# Tuning a minibinder against a DUF2380 domain-containing protein

The surface this binder covers combines exposed hydrophobic side chains with polar loop residues, glutamates and arginines. It belongs to a DUF2380 domain-containing protein from Pseudomonadota, and the sequence shown may be one domain of it.

Target sequence: MATGPALADDHQVAVFGFELIDSSLEGSMMGKDEAQQARLARMAPQLREAIADLGGYEIVDVARVQPKADASNLQSCGNCALTFAREVGADIAVVGTVQKVSNLILNINAYAFDVETGKPLARGSADIRSNTDESWERGLRYLFKNTLMKQLEAAR

The minibinder has 91 residues and meets the target with helices 3 and 4.

Starting binder sequence: SRRERLERMKKLLVEEFREYFREEGLEEQFREFEEKLRKAGDLEDVVMLYEEAKKKYIGKSARRLGFRVLLLEQKFIEVEEEEAAEEEENQ

Predicted complex (target, then binder):
């Protein structure tokens, strides 16, 4: 039996910056979209806040590994997200993507893994129908409340 | 209203696509598109028809129309956000 404070509290969670998968005609023709880049950059902070609000989770700072994550493709690097999460002392690694087919068809995905075992703990997906600040925020909130939150609570 | 937004989007799509399809010699395909669009029952159906036509007929072959596609999609986004705001108010 563990001594000290409640053990189920304070799982250490690393939430990495979300990655954009852009297959749109606009993306191949028009180049960067600064507002969209800002939306992408806000995804992980929003998710960190949501997870922290559950209680029993502590968000670890990923700053010293995030540049390596940015230089990698977390969706295809095998388990490098787990390696980076381990380096910062996380028990849980969270990664996510926004898939953009067009400004009218986007999808948010997020996945949580047990860092030690590599087993999936949670996954969520939400379709969003417009490329706006409001739609990305609503979509991630919906994804969290309706998928990730429930699965993380169930895995405790 | 939802019906008014649907009809507005159909009108915008027809207006933007008619000239392009005519210029590309795709008048038969435009008539087929118009017929499918007339039968669309909600904004989601309209978006799917638009995206299919964009992929199939527009592609990268018309850079000038590419900018018009972006402007059209911005107007569509405005309609989608009006729909979302109305749904929240009816909660």
């Amino acid at each position: 039996m563990a001594t000290g404070p409640a053990l189920a509290d304070d799982h250490q969670v690393a939430v990495f910056g979300f990655e954009l998968i852009d297959s749109s005609l606009e993306g191949s023709m028009m180049g960067k979209d600064e507002a969209q880049q800002a939306r992408l950059a806000r995804m992980a902070p929003q998710l960190r806040e949501a997870i922290a609000d559950l209680g029993g989770y502590e968000i670890v700072d990923v700053a010293r590994v995030q540049p390596k994550a940015d230089a990698s493709n977390l969706q295809s690097c095998g388990n490098c997200a787990l390696t980076f999460a381990r380096e910062v002392g996380a028990d849980i690694a969270v990664v996510g993507t926004v898939q953009k087919v067009s400004n009218l068809i986007l999808n948010i995905n997020a996945y949580a893994f047990d860092v030690e075992t590599g087993k999936p703990l949670a996954r969520g997906s939400a379709d969003i129908r417009s490329n706006t600040d409001e739609s990305w925020e609503r979509g991630l909130r919906y994804l969290f409340k309706n998928t990730l939150m429930k699965q993380l609570e169930a895995a405790r | 209203s939802r019906r008014e937004r649907l009809e507005r989007m159909k009108k915008l799509l027809v207006e933007e696509f008619r000239e392009y399809f005519r210029e590309e010699g795709l008048e038969e395909q435009f008539r087929e598109f118009e017929e499918k669009l007339r039968k669309a029952g909600d904004l989601e159906d309209v978006v799917m028809l638009y995206e299919e036509a964009k992929k199939k007929y527009i592609g990268k072959s018309a850079r000038r129309l590419g900018f018009r596609v972006l402007l059209l999609e911005q107007k569509f986004i405005e309609v989608e956000e009006e729909e979302a705001a109305e749904e929240e108010e009816n909660q």

All structures and binding effects here come from computation, not experiment. Each variant is compared with its parent, the best design up to that point.

## K55Y

How does K55Y look for binding? Poor: predicted binding deteriorates, and the parent stays.

Binder K55, on helix 3, has no steady target contact, yet with tyrosine there the binder cannot be placed reliably. The mutation trades a flexible, charged side chain for a bulky ring, but the contacts do not explain the loss.

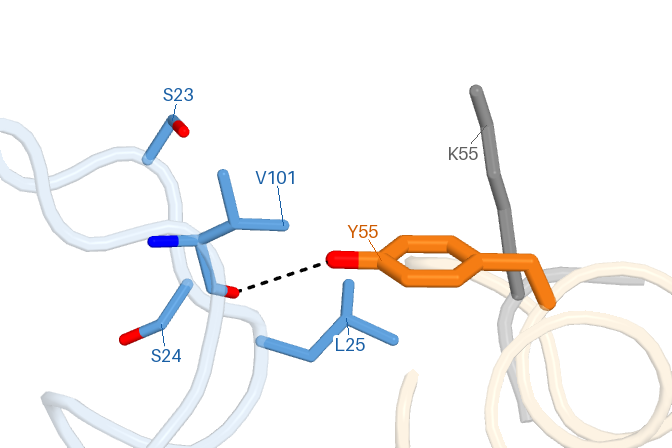
K55Y near target S23, S24, L25 and V101, with the old side chain gray, the new one orange and target residues blue. Only one of the repeated predictions is pictured each time, with dashes for its possible hydrogen bonds; the text goes by what most predictions agree on, which may be fewer bonds.

## E44D

True or false: with E44D, the binder no longer binds as well as its parent. False; it is predicted to bind about as well, and the parent is retained.

Binder E44, on helix 3, forms a salt bridge with target R129, and the shorter aspartate does too. Keeping the charge seems to be enough here, although binder K54 loses its packing against target L25.

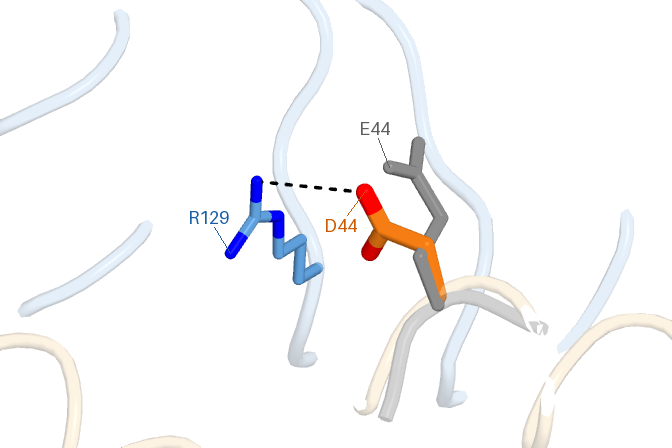
E44D beside target R129.

## K54L/F67K/F76L

Which direction does binding move with K54L/F67K/F76L? Downward, in the prediction, so this variant is dropped.

In the parent, K54 on helix 3 rests against target L25 and forms a salt bridge with target E26. On binder helix 4, F76 meets target L104, while F67 has no steady partner. The variant has no convincing docked arrangement. Leucine cannot replace K54's salt bridge, which is one possible cause among three simultaneous changes.

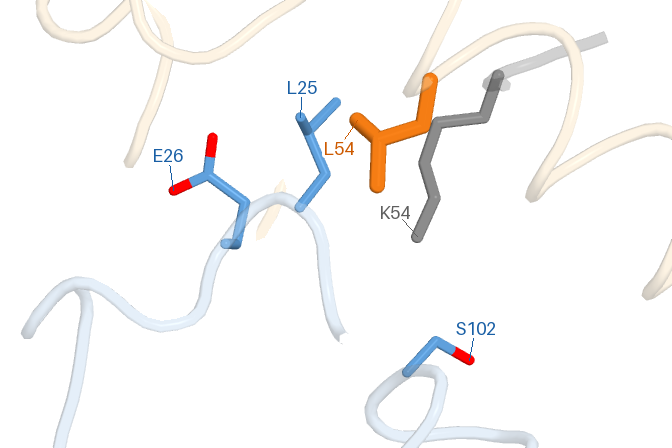
K54L with target L25, E26 and S102.

## A84V

A quick check on A84V: gain, loss, or wash? A wash for computed binding, so alanine stays.

Binder A84, on helix 4, only grazes target R138, and valine does the same. The extra hydrophobic bulk apparently finds little to cover.

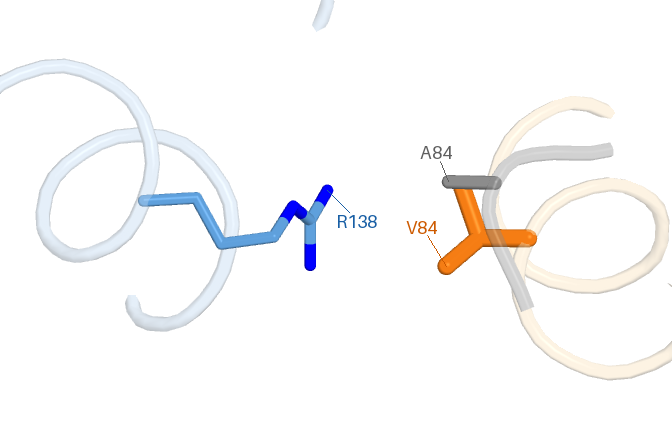
A84V near target R138.

## A62F

How does A62F look for binding? Promising: predicted binding improves, and this variant becomes the parent.

Binder A62, on helix 4, makes no consistent contact. Phenylalanine reaches target L25, E26, M29 and M30. Its broad ring probably helps by burying a largely hydrophobic patch that alanine's methyl group is too small to cover.

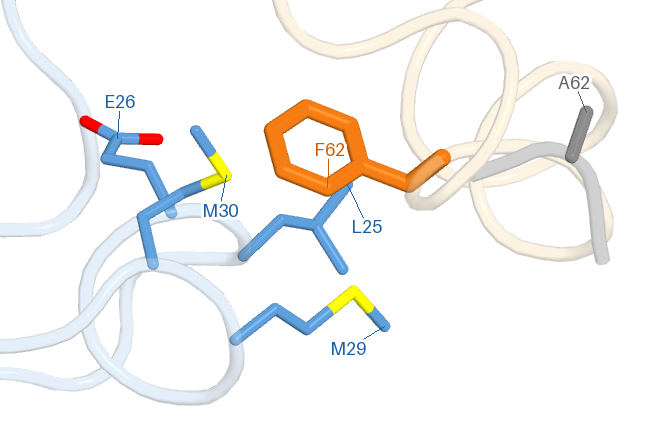
A62F with target L25, E26, M29 and M30.

## E81Q

True or false: E81Q leaves the binder binding less well than its parent. True, as modelled, so E81 is kept.

In the parent, this helix 4 glutamate lies against target T132 and near the like charge of target E134. Glutamine removes that possible repulsion but only brushes T132. The lost packing, or the lost charge on a surface that also carries arginines, may outweigh any relief.

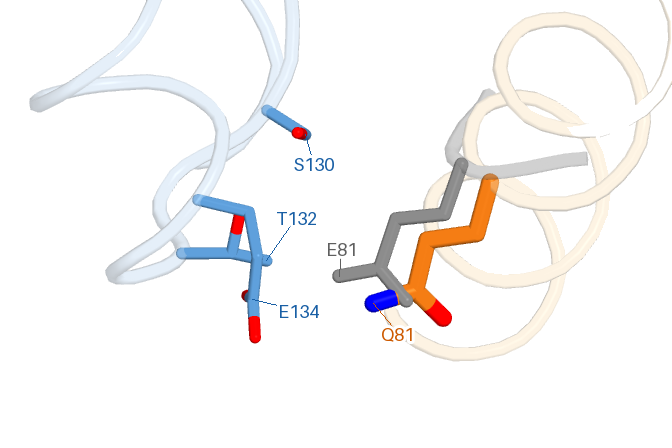
E81Q with target S130, T132 and E134.

## E83P

Which way does binding move with E83P? Sharply downward in the prediction, and the parent stands.

Binder E83 has no steady target contact, but it sits in helix 4. With proline, no reliable complex emerges. Proline lacks the backbone NH needed for helical hydrogen bonding, so it may distort the helix that presents the neighboring interface residues.

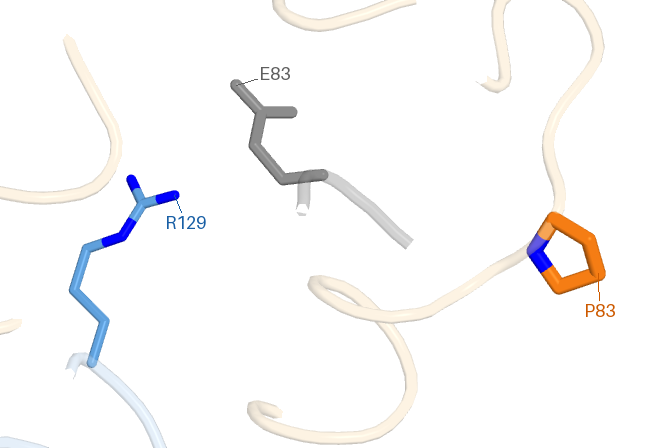
E83P laid onto the parent's pose, near target R129.

## E88R

Is E88R a gain, a loss, or a wash? A loss of predicted binding, so glutamate remains.

Binder E88, near the end of helix 4, packs against target R138 and forms a salt bridge with it. Arginine keeps the packing but puts two positive charges together, probably turning attraction into repulsion.

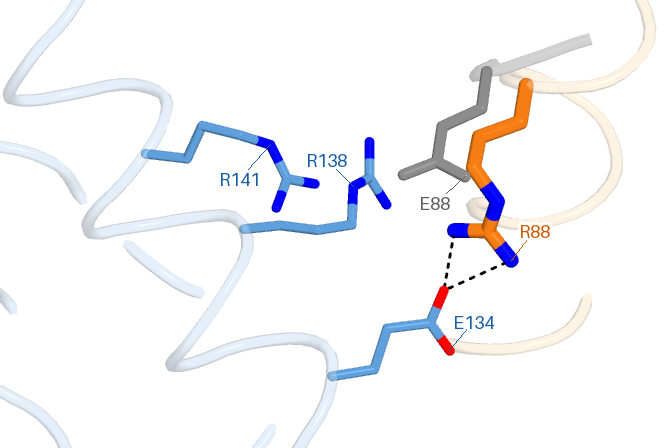
E88R with target E134, R138 and R141.

## A84P

How does binding look with A84P? Very poor: it is predicted to fall steeply, and the variant is discarded.

Binder A84 has only a glancing contact with target R138 to lose, yet proline leaves the whole binding arrangement uncertain. Since valine is tolerated here, disruption of helix 4 is a likelier cause than a strict need for alanine.

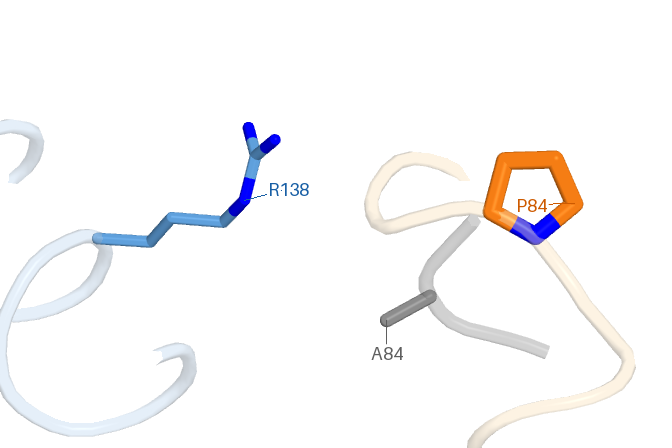
A84P near target R138.

## E51Q

True or false: E51Q weakens binding relative to the parent. True, and by a large predicted margin, so E51 stays.

On binder helix 3, E51 hydrogen-bonds to target S102 and lies against target I105. Glutamine is nearly the same size, but the variant finds no dependable position on the target. This suggests that the carboxylate matters, perhaps as a stronger acceptor for the hydrogen bond.

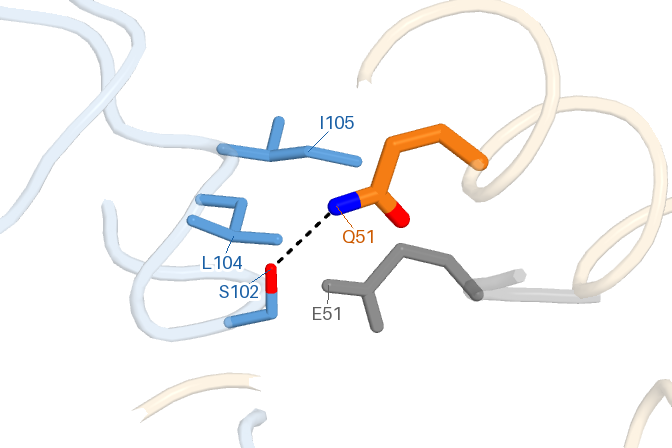
E51Q with target S102, L104 and I105.

## V47A/F62Q/I77T

In which direction does V47A/F62Q/I77T take binding? Far downward, as computed, and the parent is unchanged.

Binder V47, on helix 3, covers target L104 and I105. On helix 4, F62 covers target L25, E26, M29 and M30, and binder I77 meets target S130. With smaller or more polar replacements, the binder no longer docks convincingly. Lost hydrophobic packing is a plausible cause, though each mutation's share is unknown.

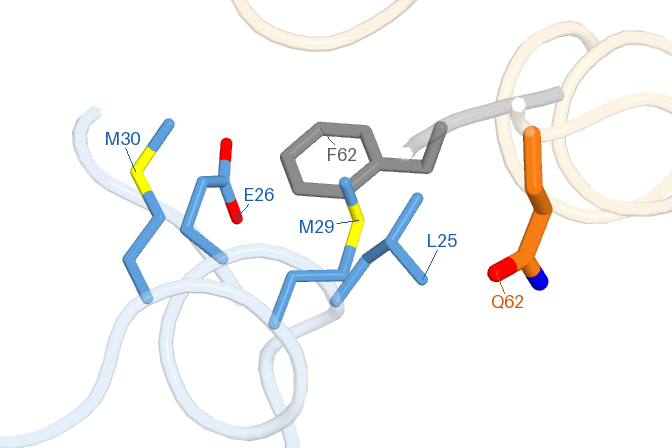
F62Q with target L25, E26, M29 and M30.

## Y50N

A quick check on Y50N: gain, loss, or wash? A large predicted loss, so tyrosine is kept.

Binder Y50, on helix 3, leans on target L104. With asparagine, the binder's placement becomes unreliable. A short polar amide probably cannot cover that leucine as an aromatic ring does.

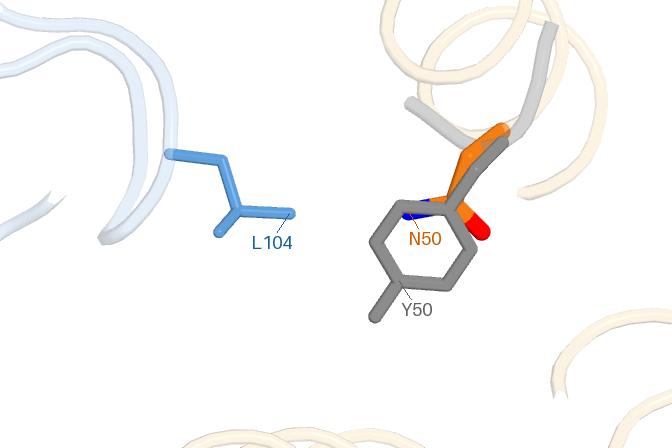
Y50N laid onto the parent's pose, beside target L104.

## F76L

How does F76L alone look for binding? Promising: modelled binding improves, making this the new parent.

Both phenylalanine and leucine at binder position 76 contact target L104. Leucine may fit more comfortably while staying hydrophobic, but the contacts show no clear reason for the gain. It comes even though binder E88 loses its salt bridge with target R138.

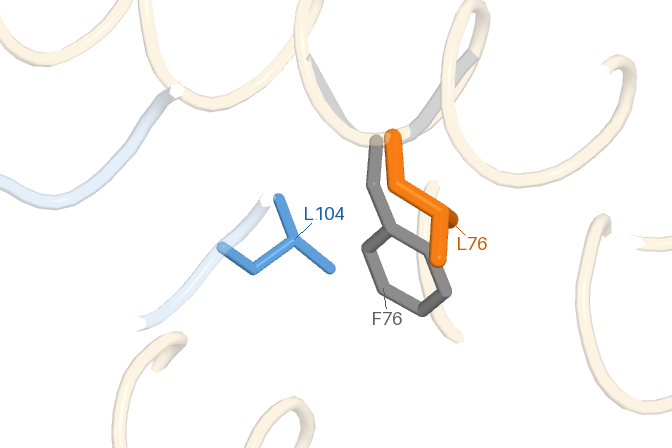
F76L beside target L104.

## E73R

True or false: with E73R, the binder no longer matches its parent. True; it is predicted to bind far less well, and the mutation is dropped.

Binder E73, on helix 4, hydrogen-bonds to target N103 while sitting near the like charge of target E26. Arginine could in principle pair with E26, yet it yields no trustworthy complex. Its long side chain may crowd the site, and it cannot accept a hydrogen bond as a carboxylate does.

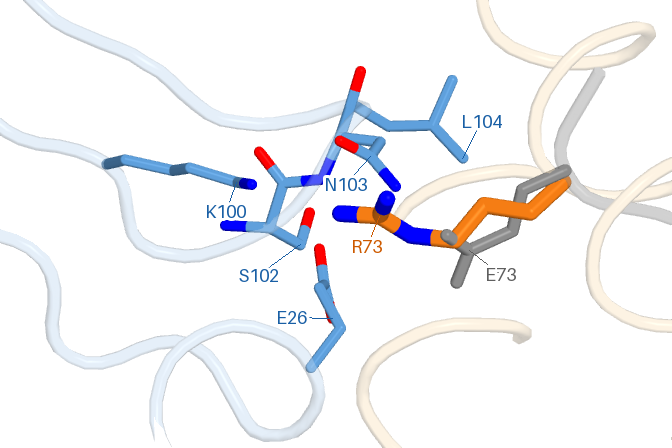
E73R laid onto the parent's pose, with target E26, K100, S102, N103 and L104.

## E19K/E44D/E73D

Which direction does binding move with E19K/E44D/E73D? Upward, in the prediction, and all three mutations pass into the new parent.

Binder position 19, on helix 1, has no steady target contact before or after. In this parent E44 has none either, while D44 forms a salt bridge with target R129. Binder D73 stays near target E26, keeps the hydrogen bond to target N103 and now also packs against it. Elsewhere, binder E88 gains packing against target R138, and binder E80 loses a salt bridge with R129.

The shorter acids may suit this geometry, but no single mutation can take the credit. E44D alone makes no clear difference in the starting design.

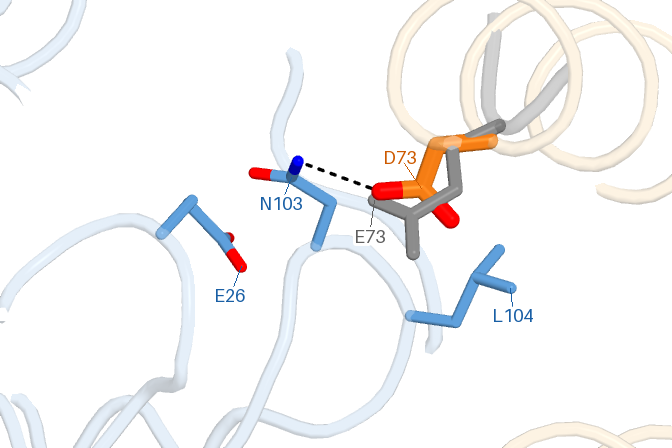
E73D with target E26, N103 and L104.

## E80R/A84E/E88R

Gain, loss, or wash for E80R/A84E/E88R? A loss of computed binding, so the parent stays.

All three sit on binder helix 4. E80 rests against target R129; R80 keeps that contact and hydrogen-bonds to its backbone, but brings a like charge close. Binder E84 replaces alanine's faint contact with salt bridges to target R129 and R138. Binder R88 still touches R138, now with a like charge, and gives up E88's salt bridge to target R141. Repulsion from the added arginines may outweigh the new bridges.

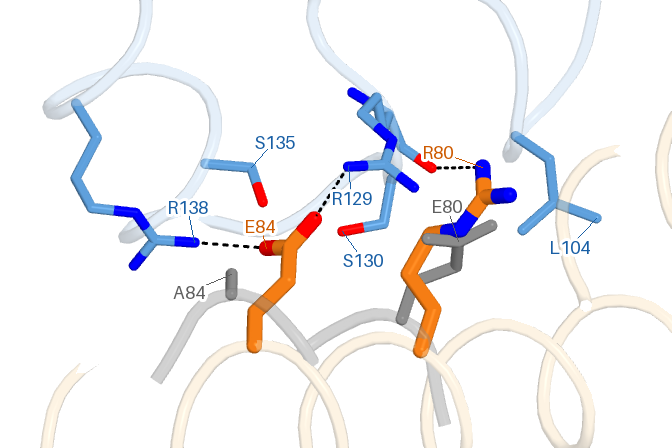
E80R and A84E with target L104, R129, S130, S135 and R138.

## E80K

How does E80K look for binding? Poor: predicted binding weakens, and E80 is retained.

Lysine trades glutamate's packing against target R129 for a hydrogen bond to its backbone. Binder E81 gains a hydrogen bond to target S135 and binder A84 settles against R129, but binder D44 loses its salt bridge to that arginine. As with the variant containing E80R, positive charge seems to suit this region badly.

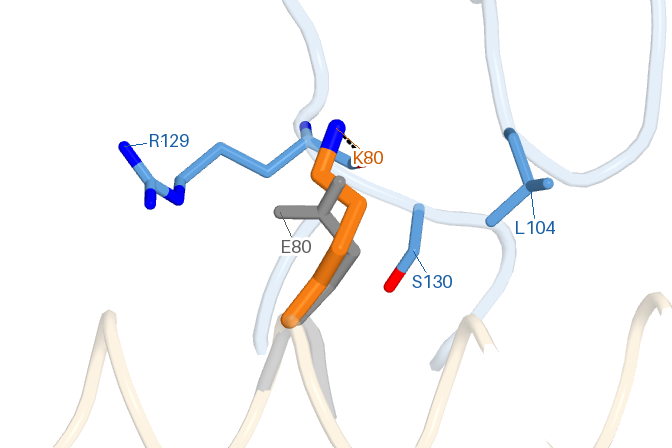
E80K with target L104, R129 and S130.

## F67K

True or false: with F67K alone, the binder binds less well than its parent. False; it is predicted to bind better, and the mutation is kept.

Neither residue at this helix 4 position makes steady contact with the target. Elsewhere, binder E81 is no longer close to target E134, while binder E88 loses its packing against target R138 and its bridge to target R141. Lysine may suit the helix surface better, but the contacts do not settle the cause.

Both F67K and F76L help when introduced singly, which casts suspicion on K54L in K54L/F67K/F76L, although the parents differ.

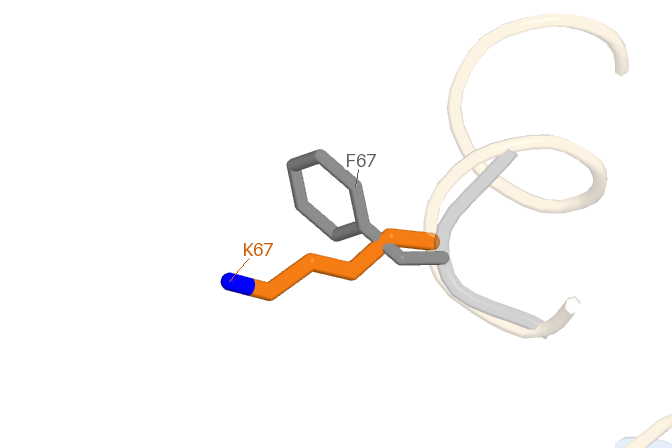
F67K, with no target residue close enough to be drawn.

## What this target wants from a binder

The best design overall carries E19K/E44D/A62F/F67K/E73D/F76L. It is predicted to bind far better than the starting design, with a confidently modelled interface.

Final binder sequence: SRRERLERMKKLLVEEFRKYFREEGLEEQFREFEEKLRKAGDLDDVVMLYEEAKKKYIGKSFRRLGKRVLLLDQKLIEVEEEEAAEEEENQ

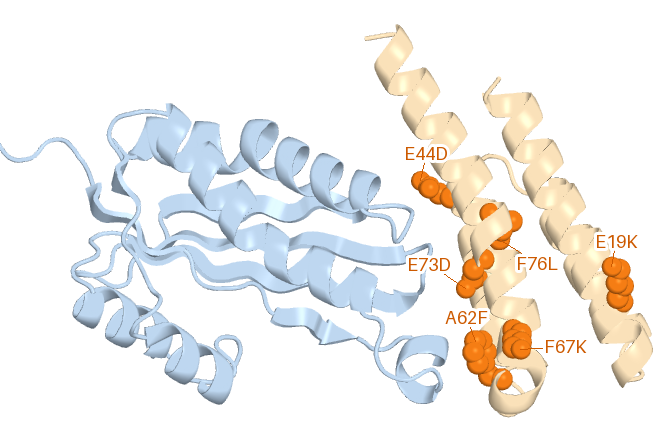
The whole final complex, with the target pale blue, the binder pale orange and side chains that differ from the start as orange spheres.

The predictions favor hydrophobic cover in two places. Binder V47, Y50 and L76 gather around target L104, with V47 also reaching target I105; leucine is preferred to phenylalanine at position 76. An aromatic ring at binder position 62 covers target L25, E26, M29 and M30, supported by binder K54 and L70.

Among polar contacts, they favor carboxylates: binder E51 at target S102, an acid at binder position 73 for target N103, and binder E81 at target S130, T132 and R138. Binder I77 adds packing against S130. Acids also suit the target's arginines, with binder D44, E80 and E87 around R129 and binder E88 paired with R138. Away from direct contact, lysine is favored over phenylalanine at binder position 67.

The predictions argue against positive charge at binder positions 73, 80 and 88, glutamine in place of E51 or E81, a small polar residue at 50, tyrosine at 55, and proline at 83 or 84, even though those last two positions have little or no contact with the target.